The target is the ribosome assembly RNA-binding protein YhbY from Gemmatimonadota.

Target sequence: MTTSPTTGKERAQLRAEANRLTATVHVGHQGADDSAVRSLDDVLRTQELVKVSLSKNAETNPKELARQLAVSTRSEVVQVIGRTATFYRHNPKLKRKDGVRPRV

Starting nanobody, numbered sequentially along its chain: EVQLVESGGGLVQAGGSLRLSCAASGFTIKDYVATWYRQAPGKEREWVAAINDEGAAAYADSVKGRFTISRDNSKNTVYLQMNSLKPEDTAVYYCNVYKILSDGRTLSYWGQGTQVTVSS

Here is the predicted structure of the unmutated complex.
């Protein structure tokens, strides 16, 4: 099982959570290359919501770069603000029944 | 014995079309994310399009609306349909497939590339 489309309500909740995140992945001027895809996927394995900073020197606009990364990591783009993008990927191995949110 | 081979490149006039193929042998492509890159002389390699194992696709702004990535798992092949070609599309086109195993390791294969030349 990979990702499923999120609802408008779910997306609004994810955007609210994304506002509290600090970017933990940086994508350089070469955009969605192997290194960038690997870095984002590594964090998505333990955190369902990940904020990424996108280099100003990349030729690809932020929204398109975010779509490229989302396809490559099987994730969804939650929002793009300036040169940041936040990604969501459901991880069924992360449990919320104990009141713990998926790690971010 | 494991190979990923691009084909379908060639010389075409501006406005024309080509269909690139990326055929895998020695392994099954269905669980992989496939990506086309291209590289023109003197330039850095550029991401062009990707398709994941669920069929979702994304495109670089420079090719959106003109190129279509697709996959046919029964033929173990990924395609790039290139329409309305422009001289700036001239490049060697490379296919990459990768998947990330449950333990975090990455399996990744690259083809040798196929030349596309678009004349005006």
């Amino acid at each position: 099982m990979t990702t499923s489309p999120t609802t408008g309500k779910e997306r609004a909740q994810l955007r609210a959570e994304a506002n509290r995140l600090t970017a933990t992945v940086h994508v350089g001027h070469q955009g969605a290359d192997d290194s960038a895809v690997r870095s984002l996927d590594d964090v998505l394995r333990t955190q369902e919501l990940v904020k990424v900073s996108l280099s100003k020197n990349a030729e690809t606009n932020p929204k398109e770069l975010a779509r490229q990364l989302a396809v490559s990591t099987r994730s969804e783009v939650v929002q793009v603000i300036g040169r940041t993008a936040t990604f969501y990927r459901h991880n069924p191995k992360l449990k919320r029944k104990d009141g713990v949110r998926p790690r971010v | 014995e494991v190979q990923l081979v691009e084909s379908g490149g060639g010389l075409v006039q501006a406005g024309g079309s080509l269909r690139l193929s990326c055929a895998a042998s020695g392994f099954t492509i269905k669980d992989y994310v496939a990506t086309w890159y291209r590289q023109a002389p003197g330039k850095e390699r550029e991401w062009v399009a990707a398709i994941n194992d669920e069929g979702a696709a994304a495109y670089a702004d420079s090719v959106k609306g003109r190129f279509t990535i697709s996959r046919d798992n029964s033929k173990n092949t990924v395609y790039l349909q290139m329409n309305s070609l422009k001289p700036e599309d001239t490049a060697v086109y490379y296919c990459n497939v990768y998947k990330i195993l449950s333990d975090g390791r990455t399996l990744s294969y690259w083809g040798q590339g196929t030349q596309v030349t678009v004349s005006s």

Every structure here is predicted, and every binding outcome is inferred from those predictions rather than measured.

The first step changes the binder's Ile51 to Val in CDR2 and Thr106 to Gln in CDR3. Ile51 only grazes target Val71, while Thr106 hydrogen-bonds to target Arg38. Computed binding goes down, and the starting design stays. The variant has no reliable pose, so neither edit can be singled out.

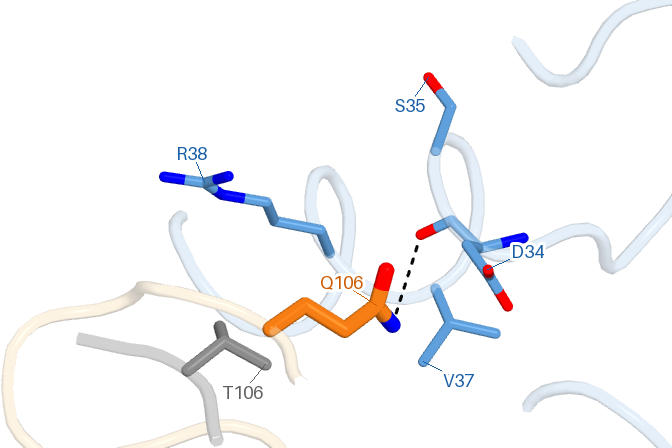
Thr106 to Gln near target Asp34 and Arg38, with the old side chain gray, the new one orange and target residues blue. In every panel, a dashed line is a polar contact in that particular model; the discussion ignores those that don't recur across predictions.

The next step pairs Val33 to Met in CDR1 with Asp53 to Trp in CDR2. Val33 rests against target Ser72, and Asp53 forms a salt bridge with target Arg74. Computed binding falls sharply, and no convincing complex emerges. Losing the charge pair could be responsible, as could the added bulk at either position.

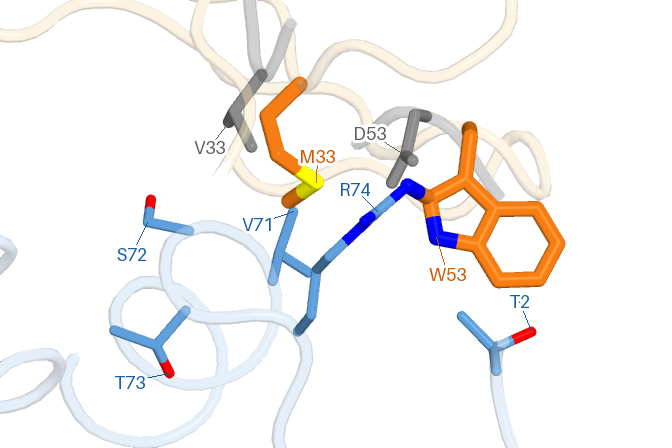
Val33 to Met and Asp53 to Trp, with target Val71, Ser72 and Arg74.

Asp53 to Leu comes with Ser102 to Asn in CDR3, replacing the partner of target Arg74 and a serine that brushes target Arg45. Computed binding goes far down, and the binder cannot be placed with confidence. Leucine is close to aspartate in size but uncharged, which casts suspicion on the missing salt bridge.

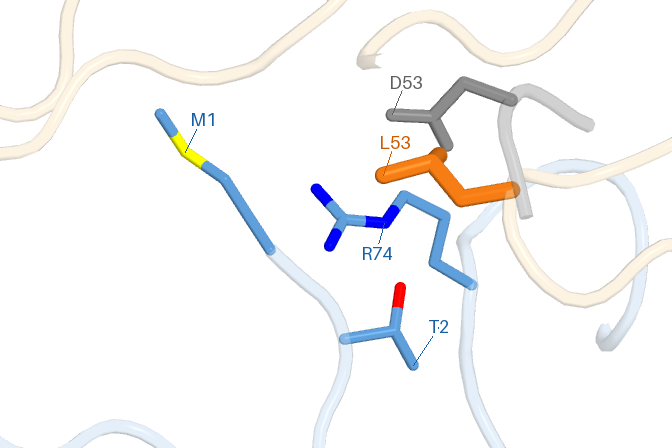
Asp53 to Leu beside target Met1, Thr2 and Arg74.

Leu101 to Ile alters a CDR3 residue whose backbone hydrogen-bonds to target Arg45. Computed binding holds about level, and the edit is not kept. Ile101 makes only faint contact with that arginine, suggesting that this particular hydrogen bond is dispensable.

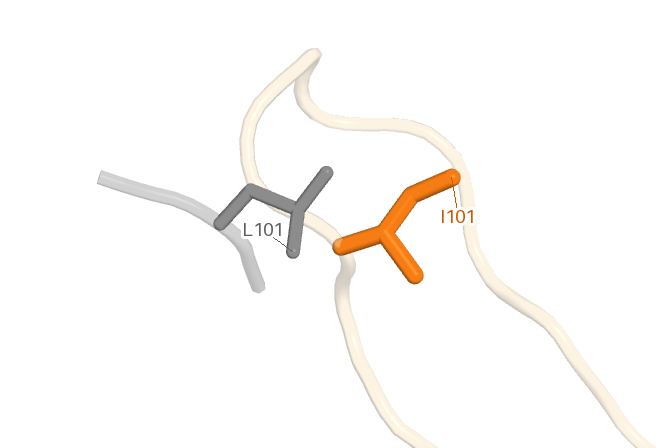
Leu101 to Ile in the binder.

In CDR2, Ala50 to Leu and Ala57 to Lys enlarge two residues that scarcely reach target Val71. Computed binding drops. Leu50 now lies against target Gln68, Val71 and Ser72, and Lys57 remains peripheral, but binder Leu101 loses its backbone bond to target Arg45. The added bulk may disturb how the binder sits: more contact need not mean a better fit.

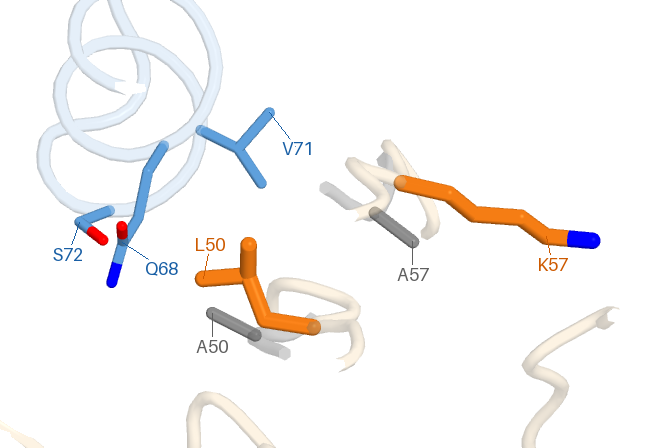
Ala50 to Leu and Ala57 to Lys, with target Gln68, Val71 and Ser72.

Ser102 to Ala removes a hydroxyl from the CDR3 residue that lightly touches target Arg45. Computed binding is essentially unchanged, so serine stays. Ala102 hydrogen-bonds to the arginine through its backbone, an interaction that needs no side-chain hydroxyl.

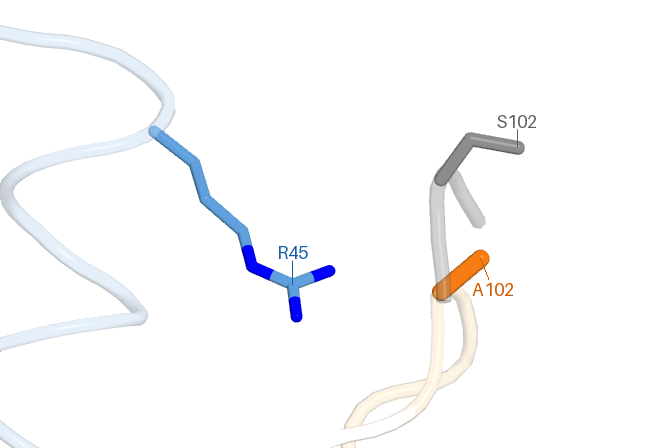
Ser102 to Ala beside target Arg45.

Asp31 to Tyr in CDR1 accompanies Ser102 to Tyr. Asp31 makes a backbone hydrogen bond to target Arg74, and Ser102 sits at the fringe of target Arg45. Computed binding stays about the same, and neither edit is retained. Tyr31 has no lasting target contact and Tyr102 only skims the arginine, so both rings probably find room outside the interface.

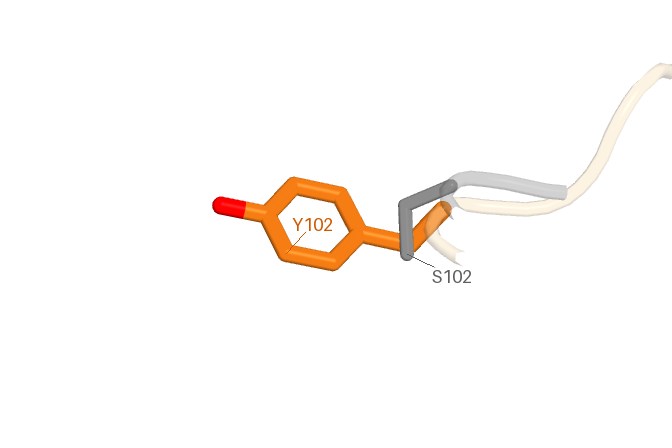
Ser102 to Tyr, with the old binder superimposed on the new pose.

Tyr98 to Trp changes a CDR3 residue that leans on target Val37 and hydrogen-bonds to the backbone of target Ser72. Computed binding goes down steeply, leaving no dependable pose. Tryptophan lacks the hydroxyl, and its wider, rigid ring system may not fit this space.

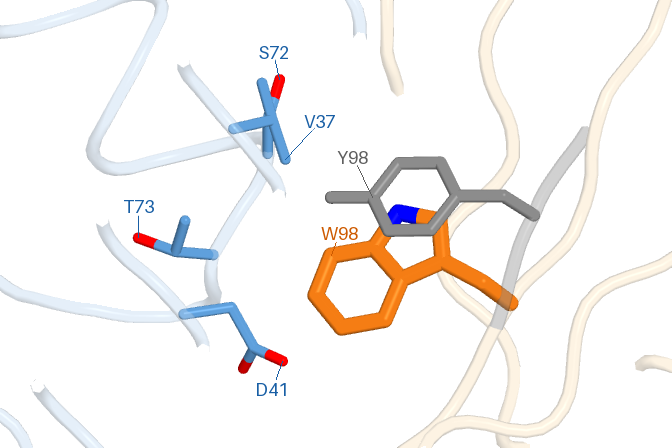
Tyr98 to Trp among target Val37, Asp41, Ser72 and Thr73.

Still working from the starting design, Thr106 to Leu replaces the CDR3 hydrogen-bond partner of target Arg38. Computed binding goes up, making this the best design so far. Leu106 packs against target Asp34 and Arg38. Charged side chains have nonpolar carbons too, and covering them appears to be worth more here than the threonine's hydrogen bond.

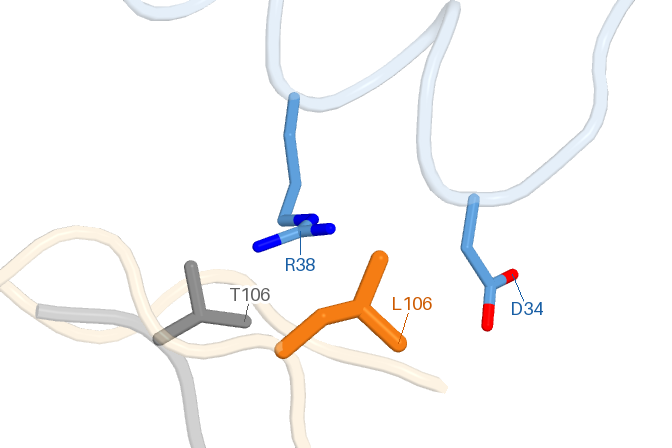
Thr106 to Leu with target Asp34 and Arg38.

With Leu106 carried forward, the next edits are Asp53 to Tyr and Ala57 to Ile. Asp53 both rests on target Arg74 and forms a salt bridge with it, while Ala57 grazes target Val71. There is a large fall in computed binding, with no trustworthy pose. The result again points toward a need for the negative charge, although Ile57 may contribute.

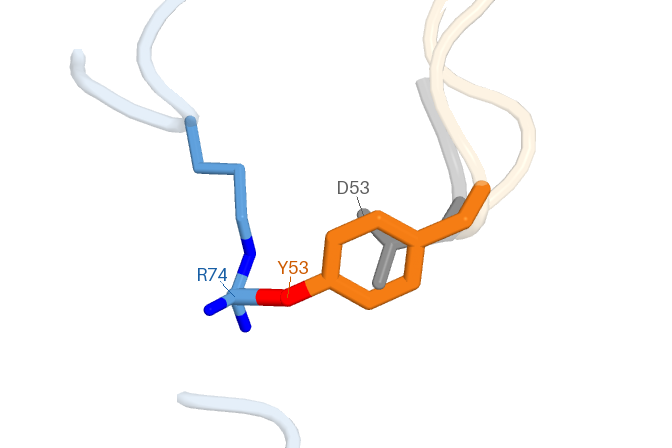
Asp53 to Tyr beside target Arg74.

Ala58 to Tyr in CDR2 is combined with Leu101 to Arg. Ala58 nestles against target Arg67 and Val71, and the Leu101 backbone bonds to target Arg45. Computed binding drops heavily, and the binder's placement becomes uncertain. Tyrosine may crowd a snug site, or the new arginine may be repelled by the target's Arg45.

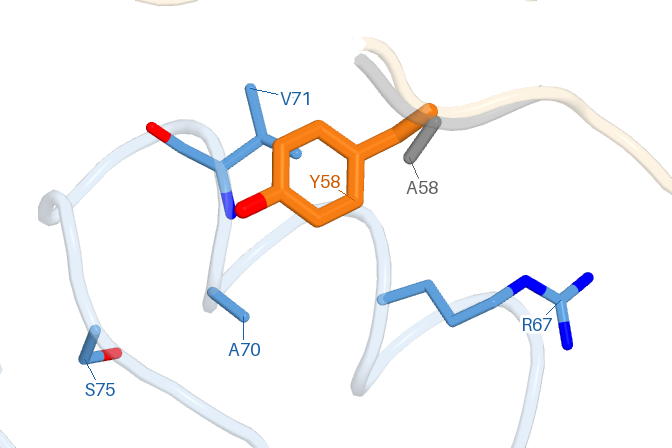
Ala58 to Tyr near target Arg67 and Val71, with the variant superimposed on the earlier design's pose.

Glu54 to Leu in CDR2 comes with Ser102 to Asp. In the best design so far, Glu54 lies along target Arg74, and Ser102 has a backbone hydrogen bond to target Arg45. Computed binding rises, and both edits are kept. Leu54 hardly touches its arginine and Asp102 keeps the same backbone bond, so the contacts do not explain the gain.

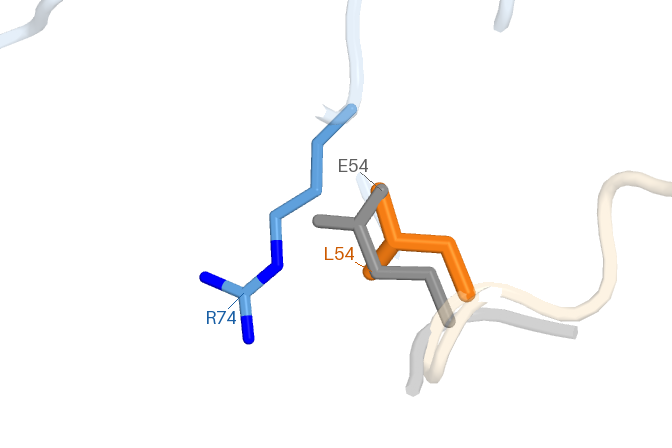
Glu54 to Leu beside target Arg74.

The following step makes Ala56 to Ser in CDR2 and Lys99 to Arg in CDR3. Ala56 just reaches target Val71, and Lys99 has no consistent partner on the target. Computed binding hardly moves, and the edits are set aside. The new residues are as peripheral as the old, which likely explains the tolerance.

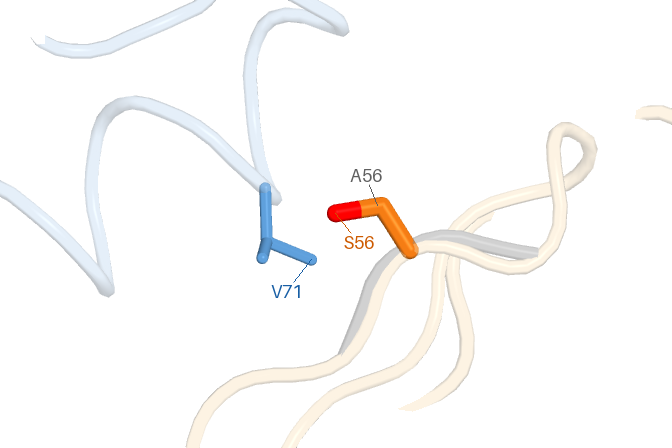
Ala56 to Ser near target Val71.

Ala57 to Thr and Leu101 to Tyr replace a glancing neighbor of target Val71 and a backbone partner of target Arg45. Computed binding goes down. Both contacts persist in the variant, leaving the cause unclear.

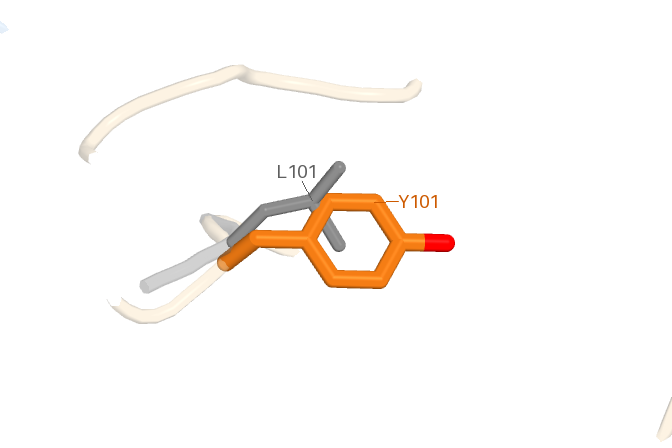
Leu101 to Tyr in the binder.

Ala58 to Val and Asp102 to Glu each add a little bulk. Ala58 sits against target Arg67 and Val71, and Asp102 bonds through its backbone to target Arg45. Computed binding falls a long way, with no credible pose. Since position 102 has accommodated several side chains, crowding by the branched Val58 is the likelier cause, though it is not tested alone.

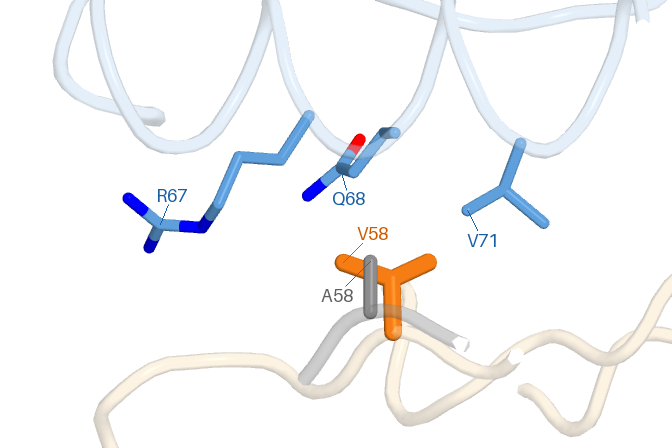
Ala58 to Val with target Arg67, Gln68 and Val71.

Leu106 to Arg changes the CDR3 side chain covering target Asp34 and Arg38. Computed binding goes down sharply. Arg106 barely reaches either residue, and the binder's framework Trp47 loses its packing against target Glu64. Repulsion from the target's Arg38, together with the loss of nonpolar contact, plausibly outweighs any attraction to the aspartate.

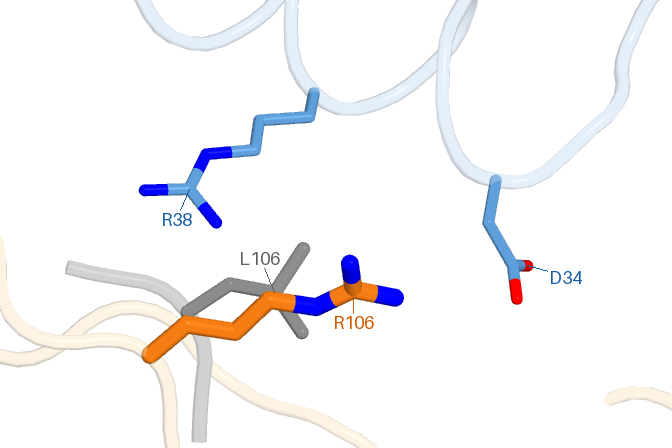
Leu106 to Arg near target Asp34 and Arg38, with the old binder superimposed on the new pose.

Tyr98 to Arg is paired with Asp102 to Ser, which restores the original serine. Tyr98 packs against target Val37 and Ser72 and hydrogen-bonds to the latter's backbone and side chain; Asp102 has its backbone bond to target Arg45. Computed binding goes up, and both edits carry forward.

Arg98 forms a salt bridge with target Asp34, while Ser102 keeps the backbone bond. Elsewhere, binder Asp31 and Leu54 gain contact with target Arg74, binder Val33 settles against target Ser72, and binder Ala58 loses its packing on target Val71. The new charge pair is a plausible reason for the gain, but its effect cannot be separated from that of the second edit.

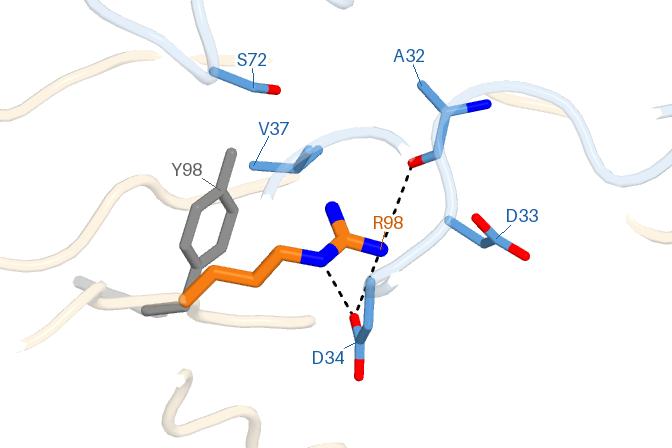
Tyr98 to Arg with target Asp34, Val37 and Ser72.

Arg98 to Glu reverses the charge of the residue paired with target Asp34. Computed binding goes far down, and arginine stays. The pose shifts, with Glu98 forming a salt bridge to target Arg67 instead. Hydrogen bonds from binder Tyr59 to target Arg67 and from binder Ser108 to target Asp34 disappear. Repulsion from that aspartate probably helps displace the binder.

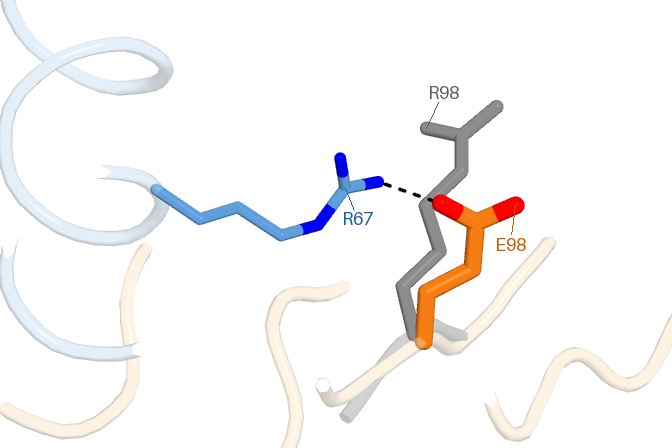
Arg98 to Glu with target Arg67, the old binder superimposed on the new pose.

The best design overall carries Glu54 to Leu, Tyr98 to Arg and Thr106 to Leu. Its computed binding is far above that of the starting design, and its interface is predicted with confidence.

Final sequence: EVQLVESGGGLVQAGGSLRLSCAASGFTIKDYVATWYRQAPGKEREWVAAINDLGAAAYADSVKGRFTISRDNSKNTVYLQMNSLKPEDTAVYYCNVRKILSDGRLLSYWGQGTQVTVSS

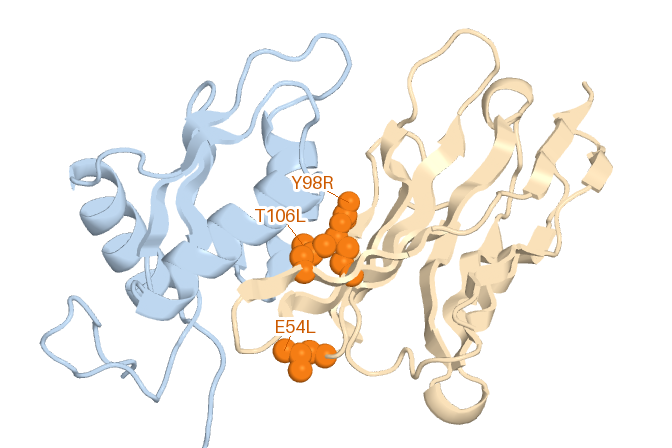
The whole final complex, with the target pale blue, the binder pale orange and side chains that differ from the start shown as orange spheres.

Against this target, the predictions favor a CDR3 that combines charge pairing with nonpolar packing. Binder Arg98 and Ser108 engage target Asp34, binder Ile100 rests on target Val37 and Asp41, and binder Leu106 covers target Asp34 and Arg38. That leucine is the only gain traced to a single edit. Binder positions 101 and 102 hold target Arg45 through their backbones, and 102 accepts varied side chains.

On the other side of the interface, the predictions favor an acidic binder Asp53 opposite target Arg74, flanked by binder Asp31 and Leu54. They also favor small residues at binder positions 50, 57 and 58, along the helix bearing target Arg67 and Val71, though all these preferences rest on paired edits. Binder Val33, Trp47, Asn52, Tyr59 and Asp61 complete the contact with that helix. The changes to avoid, by these predictions, are removing the binder's charge at 53, enlarging Ala58, placing tryptophan or glutamate at 98, and placing arginine at 106.